This handout concerns one patch on a DUF3019 domain-containing protein from Psychrosphaera, and its chemical problem is that the patch asks for several things at once. Greasy target side chains (Val52, Leu54, Phe61, Val130) want to be covered. Strand backbone at target Val52 and Phe61 offers hydrogen bonds. Target Lys63 and Glu101 carry opposite charges close to the same greasy surface. A binder has to satisfy all three demands with a few side chains.

Target: MLFFKMITSFHSFGLIRRILFVFSTLCCVNSYAAEQQTTEDIFFKLKPHKCVSLHEGQQCFTKVKISWQTNIISDYCLYSSQQRPALYCWKNTQQGNIEHELNTNADVQFVLKQSPNIVISESILKVSWVYKKKQKSRLSWRLF

The starting binder is a 64-residue helical minibinder.

Starting binder: MSEEIAKLFREIVEAAKKAGPGNKKEVIKRLEKLFEELDKRIKDPKDRRELKFIYNSALIELLQ

The two are predicted to dock like this:
Amino acid sequence: MLFFKMITSFHSFGLIRRILFVFSTLCCVNSYAAEQQTTEDIFFKLKPHKCVSLHEGQQCFTKVKISWQTNIISDYCLYSSQQRPALYCWKNTQQGNIEHELNTNADVQFVLKQSPNIVISESILKVSWVYKKKQKSRLSWRLF
Amino acid sequence: MSEEIAKLFREIVEAAKKAGPGNKKEVIKRLEKLFEELDKRIKDPKDRRELKFIYNSALIELLQ
Repeated sequence: MLFFKMITSFHSFGLIRRILFVFSTLCCVNSYAAEQQTTEDIFFKLKPHKCVSLHEGQQCFTKVKISWQTNIISDYCLYSSQQRPALYCWKNTQQGNIEHELNTNADVQFVLKQSPNIVISESILKVSWVYKKKQKSRLSWRLF
Repeated sequence: MSEEIAKLFREIVEAAKKAGPGNKKEVIKRLEKLFEELDKRIKDPKDRRELKFIYNSALIELLQ
């Protein structure tokens, strides 16, 4: 009967339309997360990035967690401005982390270098004091 | 020993965070007093070194 042919034809159109929606959804997967990991995963972090003491010139003690990641597997060394030898070196990797005990009364620069001597990243641990020596003019005393 | 010391400083900092920003000067005085009392009592060089790290860490946490 003609009526049954129309019903089966309508169901076939419904199925085709659902298949096309599934294909459209699958095509949206082309913007997959793989794009984000290489660029957003590049970092060089100090935690903390600041050390605080009370009085100007005081030594400041902090355990700094240093973490880094690049997009190139290579050899890397981490340097501190407090010493000439590297703090740590990693071989055949694109990431690393280390905890470093720091005692300083001045800002400390950390530098990540790729072998042999290419600077990849730099960061500064800032030292600050709650009570800074106030800069004030004493020149007025000289009038007496 | 160092875990107990760290707890003392952390409790002061956490209480100060809950009380709001208007009392940081008084909290700093409390931290300094606690440090001075412990510095007088602790003799072991390793424990004295750890006290310094705990103290500066508390100041960092308070002033962030």

Its second and third helices face the target. On helix 3, Phe53 covers target Phe61, Thr62, Lys63 and Glu101; Asn56 hydrogen-bonds to the backbone of target Val52 and Phe61; Leu59 and Ile60 cover the strand around target Val52; and Arg49 forms a salt bridge with target Glu101. On helix 2, Ile28 and Glu32 rest against target Leu54. Every structure and every ranking below is computed by a structure prediction model, and no experiment has tested any of them. Each mutant is built on the running best, which at first is the starting binder.

Problem: The first mutant carries Leu63→His, near the end of helix 3. The old leucine only grazes target Val52 and Val130. Does a side chain with so little contact matter?

Solution: It appears to. The mutant scores far below the running best, which stays as it was. The model no longer places the binder with confidence, so there are no new contacts to read. A likely reason is that histidine, being more polar, suits a greasy neighbourhood less well than leucine.

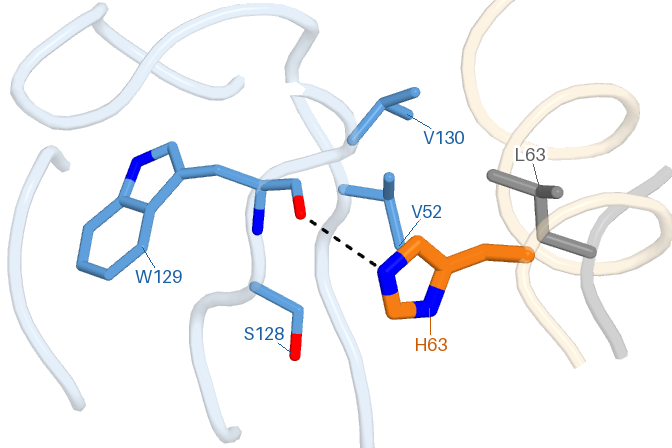
Binder Leu63→His beside target Val52, Ser128, Trp129 and Val130, with the old side chain gray, the new one orange and the target's residues blue. Throughout, dashed lines are the polar contacts of just the one model drawn; some don't hold up in repeat predictions, and the text doesn't count them.

Problem: Next come two changes on helix 3, Phe53→Gln and Asn56→Trp. Phe53 covers target Phe61, Thr62, Lys63 and Glu101. Asn56 hydrogen-bonds to target Ser53 and to the backbone of target Val52 and Phe61, and touches target Cys60 and Phe61. Can a polar and a greasy residue trade places like this?

Solution: The double mutant falls far short of the running best and is dropped. Its pose is not confident either. Perhaps glutamine covers the greasy surface poorly while tryptophan cannot replace asparagine's hydrogen bonds, but the pair cannot say which change does the harm.

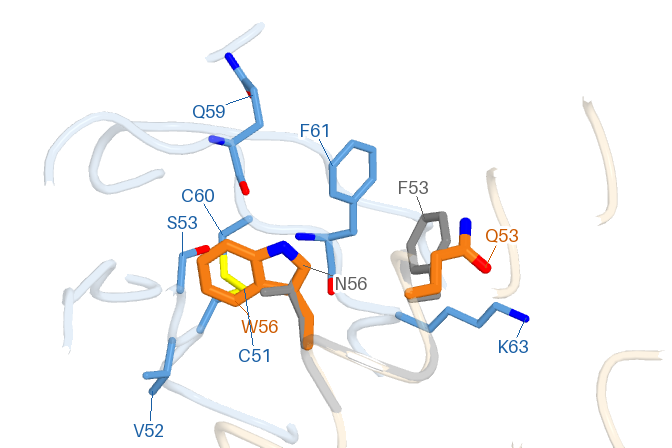
Binder Phe53→Gln and Asn56→Trp, laid onto the earlier design's pose, near target Cys51, Val52, Ser53, Gln59, Cys60, Phe61 and Lys63.

Problem: Asn56→Leu now stands alone. Leucine is close to asparagine in size but has no polar group. Is it the shape of Asn56 that counts, or its hydrogen bonds to target Ser53 and the backbone of target Val52 and Phe61?

Solution: This mutant, too, is predicted to weaken binding by a large margin, and the running best is unchanged. No trustworthy pose comes back. With only one change made, the loss belongs to position 56, and the missing hydrogen bonds are the likely cause.

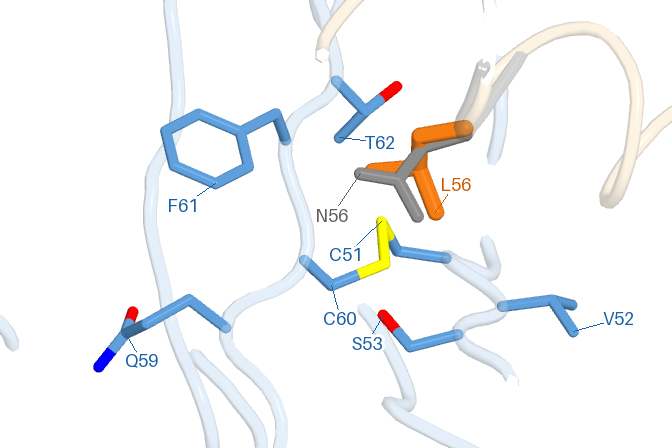
Binder Asn56→Leu, laid onto the earlier design's pose, with target Cys51, Val52, Ser53, Gln59, Cys60, Phe61 and Thr62.

Problem: Two changes arrive together, Glu36→Lys on helix 2 and Tyr55→Phe on helix 3. Glu36 has no steady contact with the target. Tyr55 lies against target Leu54, and phenylalanine is the same ring without the hydroxyl. What does the pair do?

Solution: It is predicted to strengthen binding by a large margin and becomes the running best. Phe55 still covers target Leu54, Lys36 still touches nothing on the target, and Ile28 loses its contact with target Leu54. The contacts therefore don't account for the gain. Losing a hydroxyl beside a greasy residue may help, but Glu36→Lys could equally be responsible.

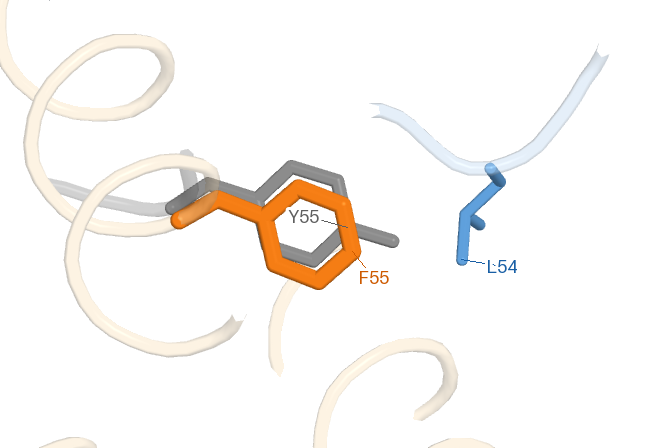
Binder Tyr55→Phe against target Leu54.

Problem: The next mutant joins Lys25→Met on helix 2 to Phe53→Ile on helix 3. Lys25 has no steady contact; Phe53 still covers target Phe61, Thr62, Lys63 and Glu101. Can helix 2 gain a foothold while helix 3 gives up an aromatic ring?

Solution: The pair scores plainly above the running best and replaces it. Met25 now rests on target Val130 and Tyr131. Ile53 keeps target Phe61, Thr62 and Glu101 but leaves Lys63. Arg49 adds contacts with target Phe61 and Asn103, while Asn56 gives up its packing against Phe61. New greasy contact from Met25 is a plausible source of the gain, though the two changes are not separated.

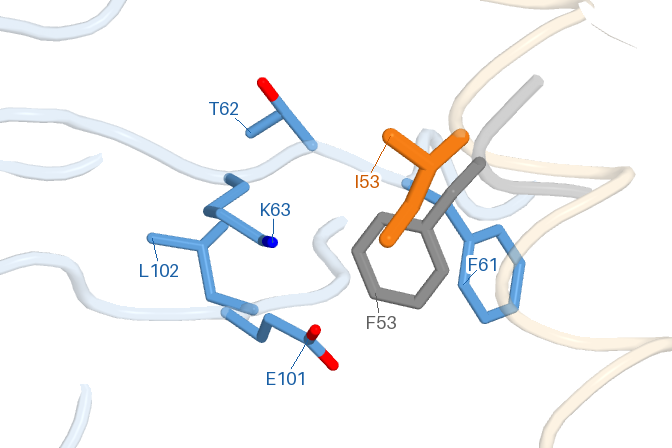
Binder Phe53→Ile with target Phe61, Thr62, Lys63, Glu101 and Leu102.

Problem: Ile53→Val and Leu59→Thr both trim helix 3. Ile53 covers target Phe61, Thr62 and Glu101, and Leu59 covers target Val52, Ser53 and Leu54. How much trimming will this surface bear?

Solution: Not this much, by the model's account. The mutant scores far below the running best, which is kept, and its pose is uncertain. Less greasy surface, plus a polar hydroxyl at position 59, may be the trouble. The share of each change is unknown.

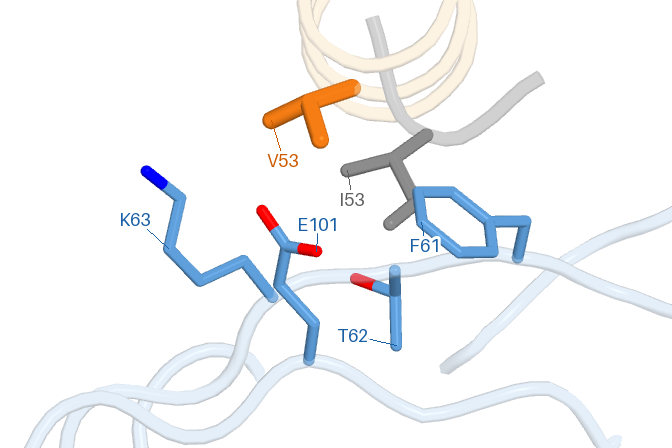
Binder Ile53→Val with target Phe61, Thr62, Lys63 and Glu101.

Problem: Lys52→Leu is tried by itself. The lysine on helix 3 lies along target Phe61, a greasy ring. Would a greasy side chain do better there?

Solution: No; the mutant is predicted to weaken binding, and the running best stands. Leu52 touches target Phe61 just as Lys52 does, so the contacts do not explain the drop. All they show is that the extra greasiness brings in no new neighbour.

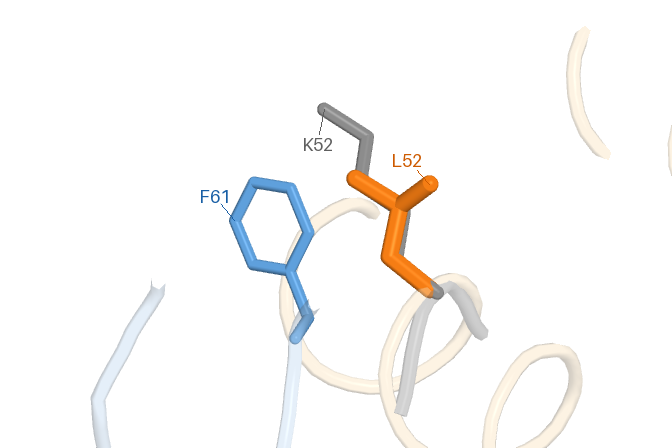
Binder Lys52→Leu beside target Phe61.

Problem: Glu32→Ile poses a similar question on helix 2. Glu32 lies against target Leu54. Does isoleucine, a better chemical match for leucine, improve the fit?

Solution: It scores far below the running best, which is retained. The model gives no dependable placement, so what isoleucine would touch is unknown. Matching grease with grease does not rescue this position, and the contacts offer no clear reason why.

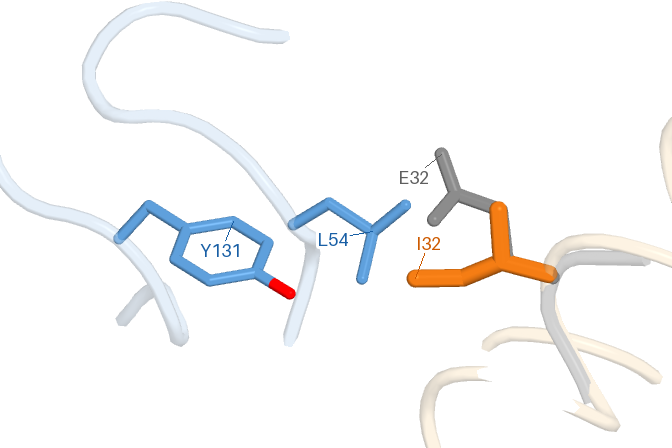
Binder Glu32→Ile, laid onto the earlier design's pose, near target Leu54 and Tyr131.

Problem: Ile60→Leu swaps one greasy residue for another of equal size but different branching. Ile60, on helix 3, currently covers target Lys50, Cys51 and Val52. Can so small a change register?

Solution: It does. The mutant is predicted to strengthen binding and becomes the running best. Leu60 reaches target Pro48 while keeping Lys50 and Val52, and lets go of Cys51. Leucine's different shape probably suits this stretch of the target better, and here the credit is undivided.

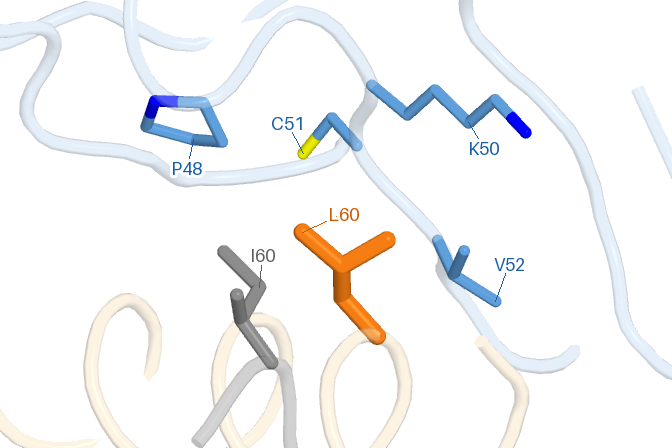
Binder Ile60→Leu over target Pro48, Lys50, Cys51 and Val52.

Problem: Glu50→Asn and Leu60→Val come as a pair. Glu50 sits uncomfortably near target Glu101, a like charge. Leu60 covers target Pro48, Lys50 and Val52. Does easing the repulsion pay for a smaller side chain?

Solution: The mutant comes out level with the running best, which is kept. Asn50 only grazes target Glu101, and Val60 returns to Cys51 while losing Pro48. A small relief in charge might be offsetting a small loss in coverage, or neither change may matter much.

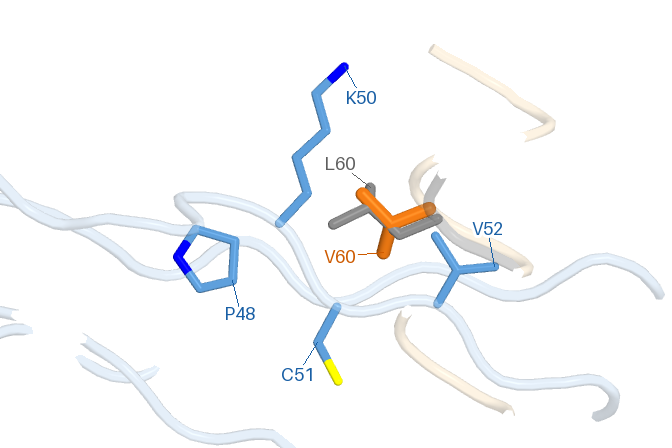
Binder Leu60→Val over target Pro48, Lys50, Cys51 and Val52.

Problem: Phe55→Met and Asn56→Tyr are neighbours on helix 3. Phe55 covers target Leu54. Asn56 hydrogen-bonds to the backbone of target Val52 and Phe61 and touches Val52 and Cys60. Will a flexible residue and a bulky one serve instead?

Solution: The prediction is a steep loss, so the running best remains. Again the pose cannot be trusted. Tyrosine is much larger than asparagine and may not fit where Asn56 makes its hydrogen bonds, but the part played by Phe55→Met is not isolated.

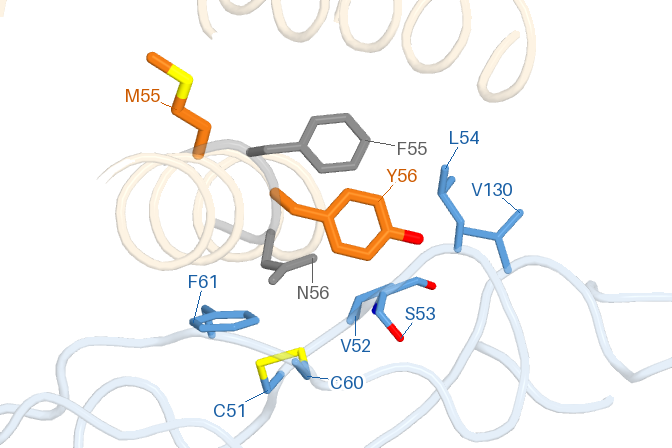
Binder Phe55→Met and Asn56→Tyr, laid onto the earlier design's pose, near target Cys51, Val52, Ser53, Leu54, Cys60, Phe61 and Val130.

Problem: Ile28→Val on helix 2 is paired with Ile53→Phe, which restores the starting residue on helix 3. Ile28 now rests on target Val130; Ile53 covers target Phe61, Thr62 and Glu101. Does the ring do better in this newer background?

Solution: The mutant and the running best score about the same, and the running best stays. Val28 keeps target Val130. Phe53 regains Lys63, and binder Glu50 forms a salt bridge with that lysine, but Arg49 loses its own with target Glu101. One salt bridge gained for one lost fits an even result.

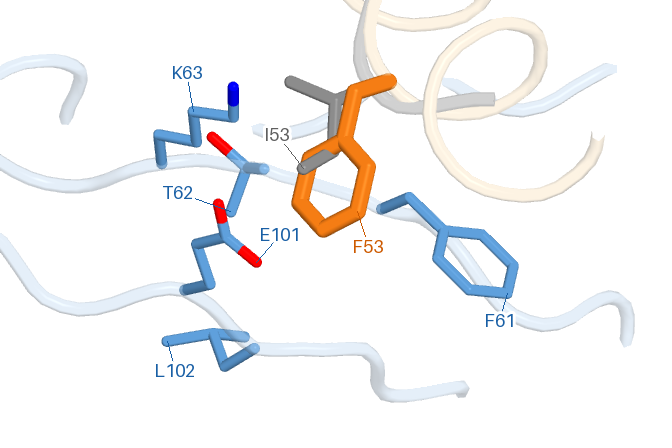
Binder Ile53→Phe with target Phe61, Thr62, Lys63, Glu101 and Leu102.

Problem: Ile28→Leu joins Asn56→Gln. Ile28 rests on target Val130, and Asn56 holds the backbone of target Val52 and Phe61. Glutamine has the same polar group on a longer chain. Is longer better?

Solution: The pair scores below the running best and is not carried forward. Gln56 actually keeps both backbone hydrogen bonds, adds one to target Thr62 and touches more residues. Meanwhile Leu28 makes only glancing contact, and Met25 loses target Val130. Weaker greasy contact from helix 2 may explain the drop, though a cost from glutamine is not excluded.

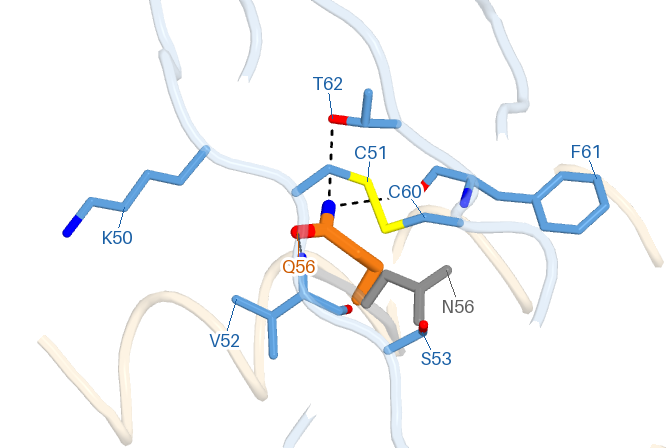
Binder Asn56→Gln with target Lys50, Cys51, Val52, Ser53, Cys60, Phe61 and Thr62.

Problem: Leu59→Ile is a single change on helix 3, where Leu59 covers target Val52, Ser53 and Leu54. Is branching as telling here as it is at position 60?

Solution: Apparently not: the score barely moves, and the running best is kept. Ile59 holds target Val52 and Leu54 but leaves Ser53, while Asn56 and Leu60 each lose packing against Val52. Similar size and greasiness probably keep the result level.

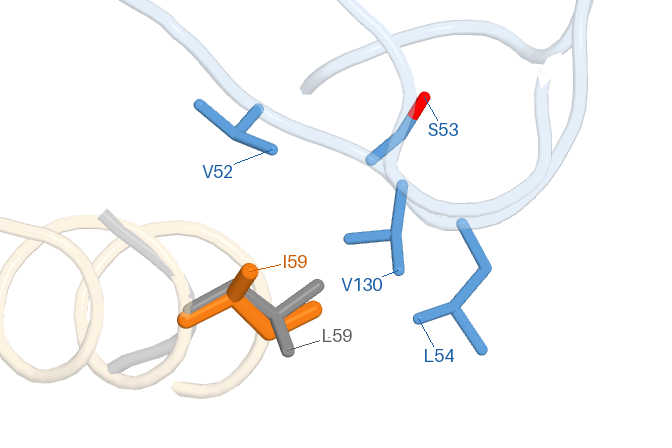
Binder Leu59→Ile near target Val52, Ser53, Leu54 and Val130.

Problem: Lys43→Ser and Asp44→Ser alter the loop between helices 2 and 3. Neither old residue has a steady contact with the target. Does removing two opposite charges there change anything?

Solution: Nothing noticeable; the mutant matches the running best, which stays. Neither serine touches the target. Distance from the interface is the simplest explanation.

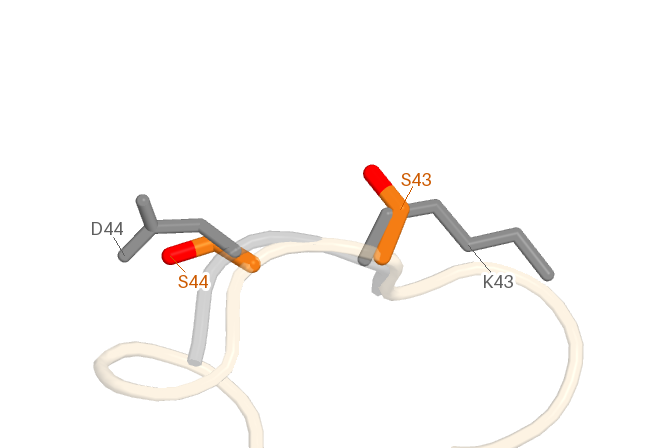
Binder Lys43→Ser and Asp44→Ser in the loop, with no target residue close enough to be drawn.

Problem: Lys52→Trp and Leu60→Gly pull in opposite directions, one adding bulk and the other removing a side chain. Lys52 lies on target Phe61; Leu60 covers target Pro48, Lys50 and Val52. Can the one make up for the other?

Solution: The model says no. Binding is predicted to weaken, and the running best holds. Trp52 still touches target Phe61, but Gly60 merely brushes Val52. The lost coverage at position 60 is a likely cause, with tryptophan's own effect unresolved.

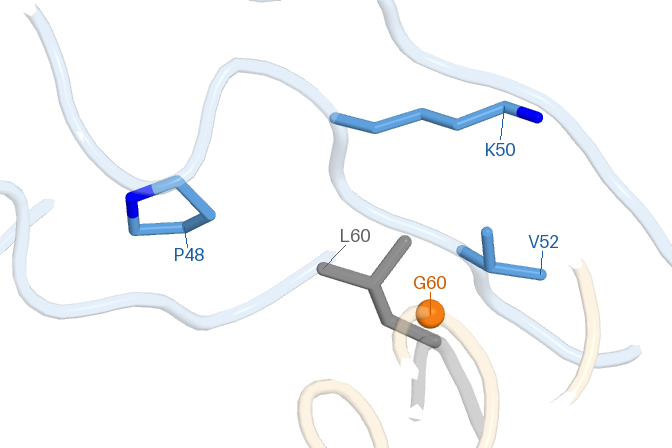
Binder Leu60→Gly near target Pro48, Lys50 and Val52.

Problem: Ile28→Val returns, now with Leu63→Ile. Ile28 rests on target Val130, and Leu63 grazes target Val52 and Val130. Are these edge positions fussy about which greasy residue they hold?

Solution: There is little to choose between this mutant and the running best, which is retained. Val28 keeps target Val130, while Ile63 loses its faint contacts. Both positions stay greasy, which may be why so little changes.

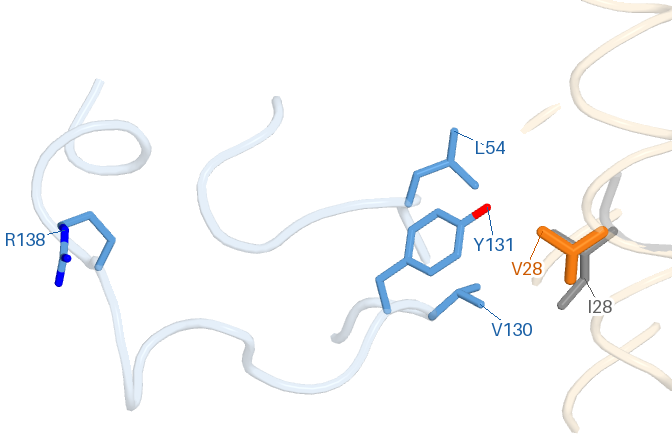
Binder Ile28→Val near target Leu54, Val130, Tyr131 and Arg138.

Problem: Glu50→Arg reverses a charge near target Glu101, and Lys52→Ala shortens the side chain lying on target Phe61. Does a favourable charge at position 50 lift the design?

Solution: Not measurably in the model; the score is about even, and the running best is unchanged. Arg50 does form a salt bridge with target Glu101, and Ala52 still touches Phe61. Arg49 already pairs with that glutamate, so a second arginine may add little.

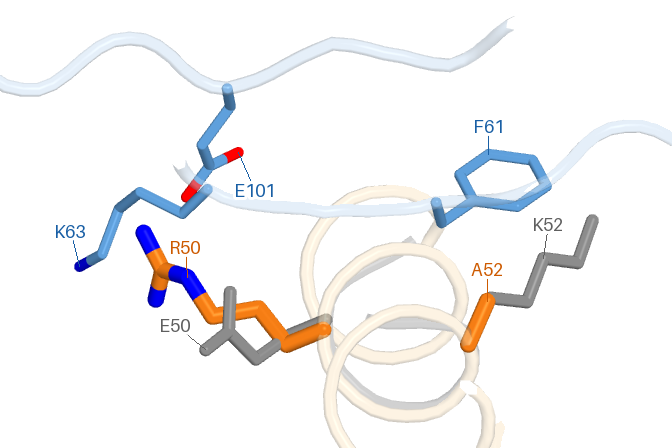
Binder Lys52→Ala and Glu50→Arg with target Phe61, Lys63 and Glu101.

Problem: Ser2→Leu on helix 1 and Glu26→Ala on helix 2 both lie away from the target, with no steady contacts. Can such changes still shift the prediction?

Solution: These do not. The mutant ties with the running best, which remains in place. Leu2 and Ala26 touch nothing on the target, in keeping with the flat result.

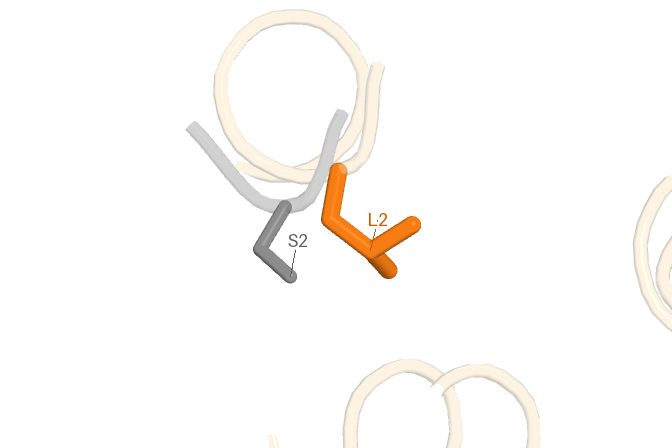
Binder Ser2→Leu, with no target residue close enough to be drawn.

The overall best is therefore the design that Ile60→Leu completes. It also carries Lys25→Met, Glu36→Lys, Phe53→Ile and Tyr55→Phe, and scores far above the starting binder.

Final binder: MSEEIAKLFREIVEAAKKAGPGNKMEVIKRLEKLFKELDKRIKDPKDRRELKIIFNSALLELLQ

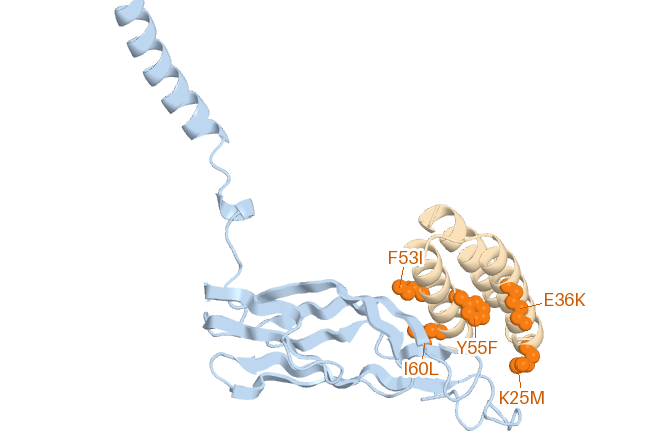
The whole final complex, target pale blue and binder pale orange, with the side chains that differ from the start as orange spheres.

What the predictions favor is a greasy helix face with one well-placed polar residue in it. Position 56 wants asparagine, whose side chain bonds to the backbone of target Val52 and Phe61: leucine alone fails badly, and tryptophan, tyrosine and glutamine all lose in company with other changes. Position 60 wants leucine over isoleucine; valine seems tolerable, glycine doubtful. Position 59 accepts leucine or isoleucine. Position 53 takes isoleucine or phenylalanine against target Phe61, and position 55 suits phenylalanine against target Leu54, though partner changes blur both lessons.

On helix 2, methionine at 25 and isoleucine or valine at 28 cover target Val130, while Glu32 is best left alone. Position 63 should avoid histidine. At position 52, lysine is the safe choice, since leucine costs binding in the model. Arg49 pairs with target Glu101 and is never varied, so its worth is untested; the charge at position 50 seems to matter little. Above all, avoid giving up the hydrogen bonds of Asn56 for grease, and do not assume that more contacts mean a better prediction.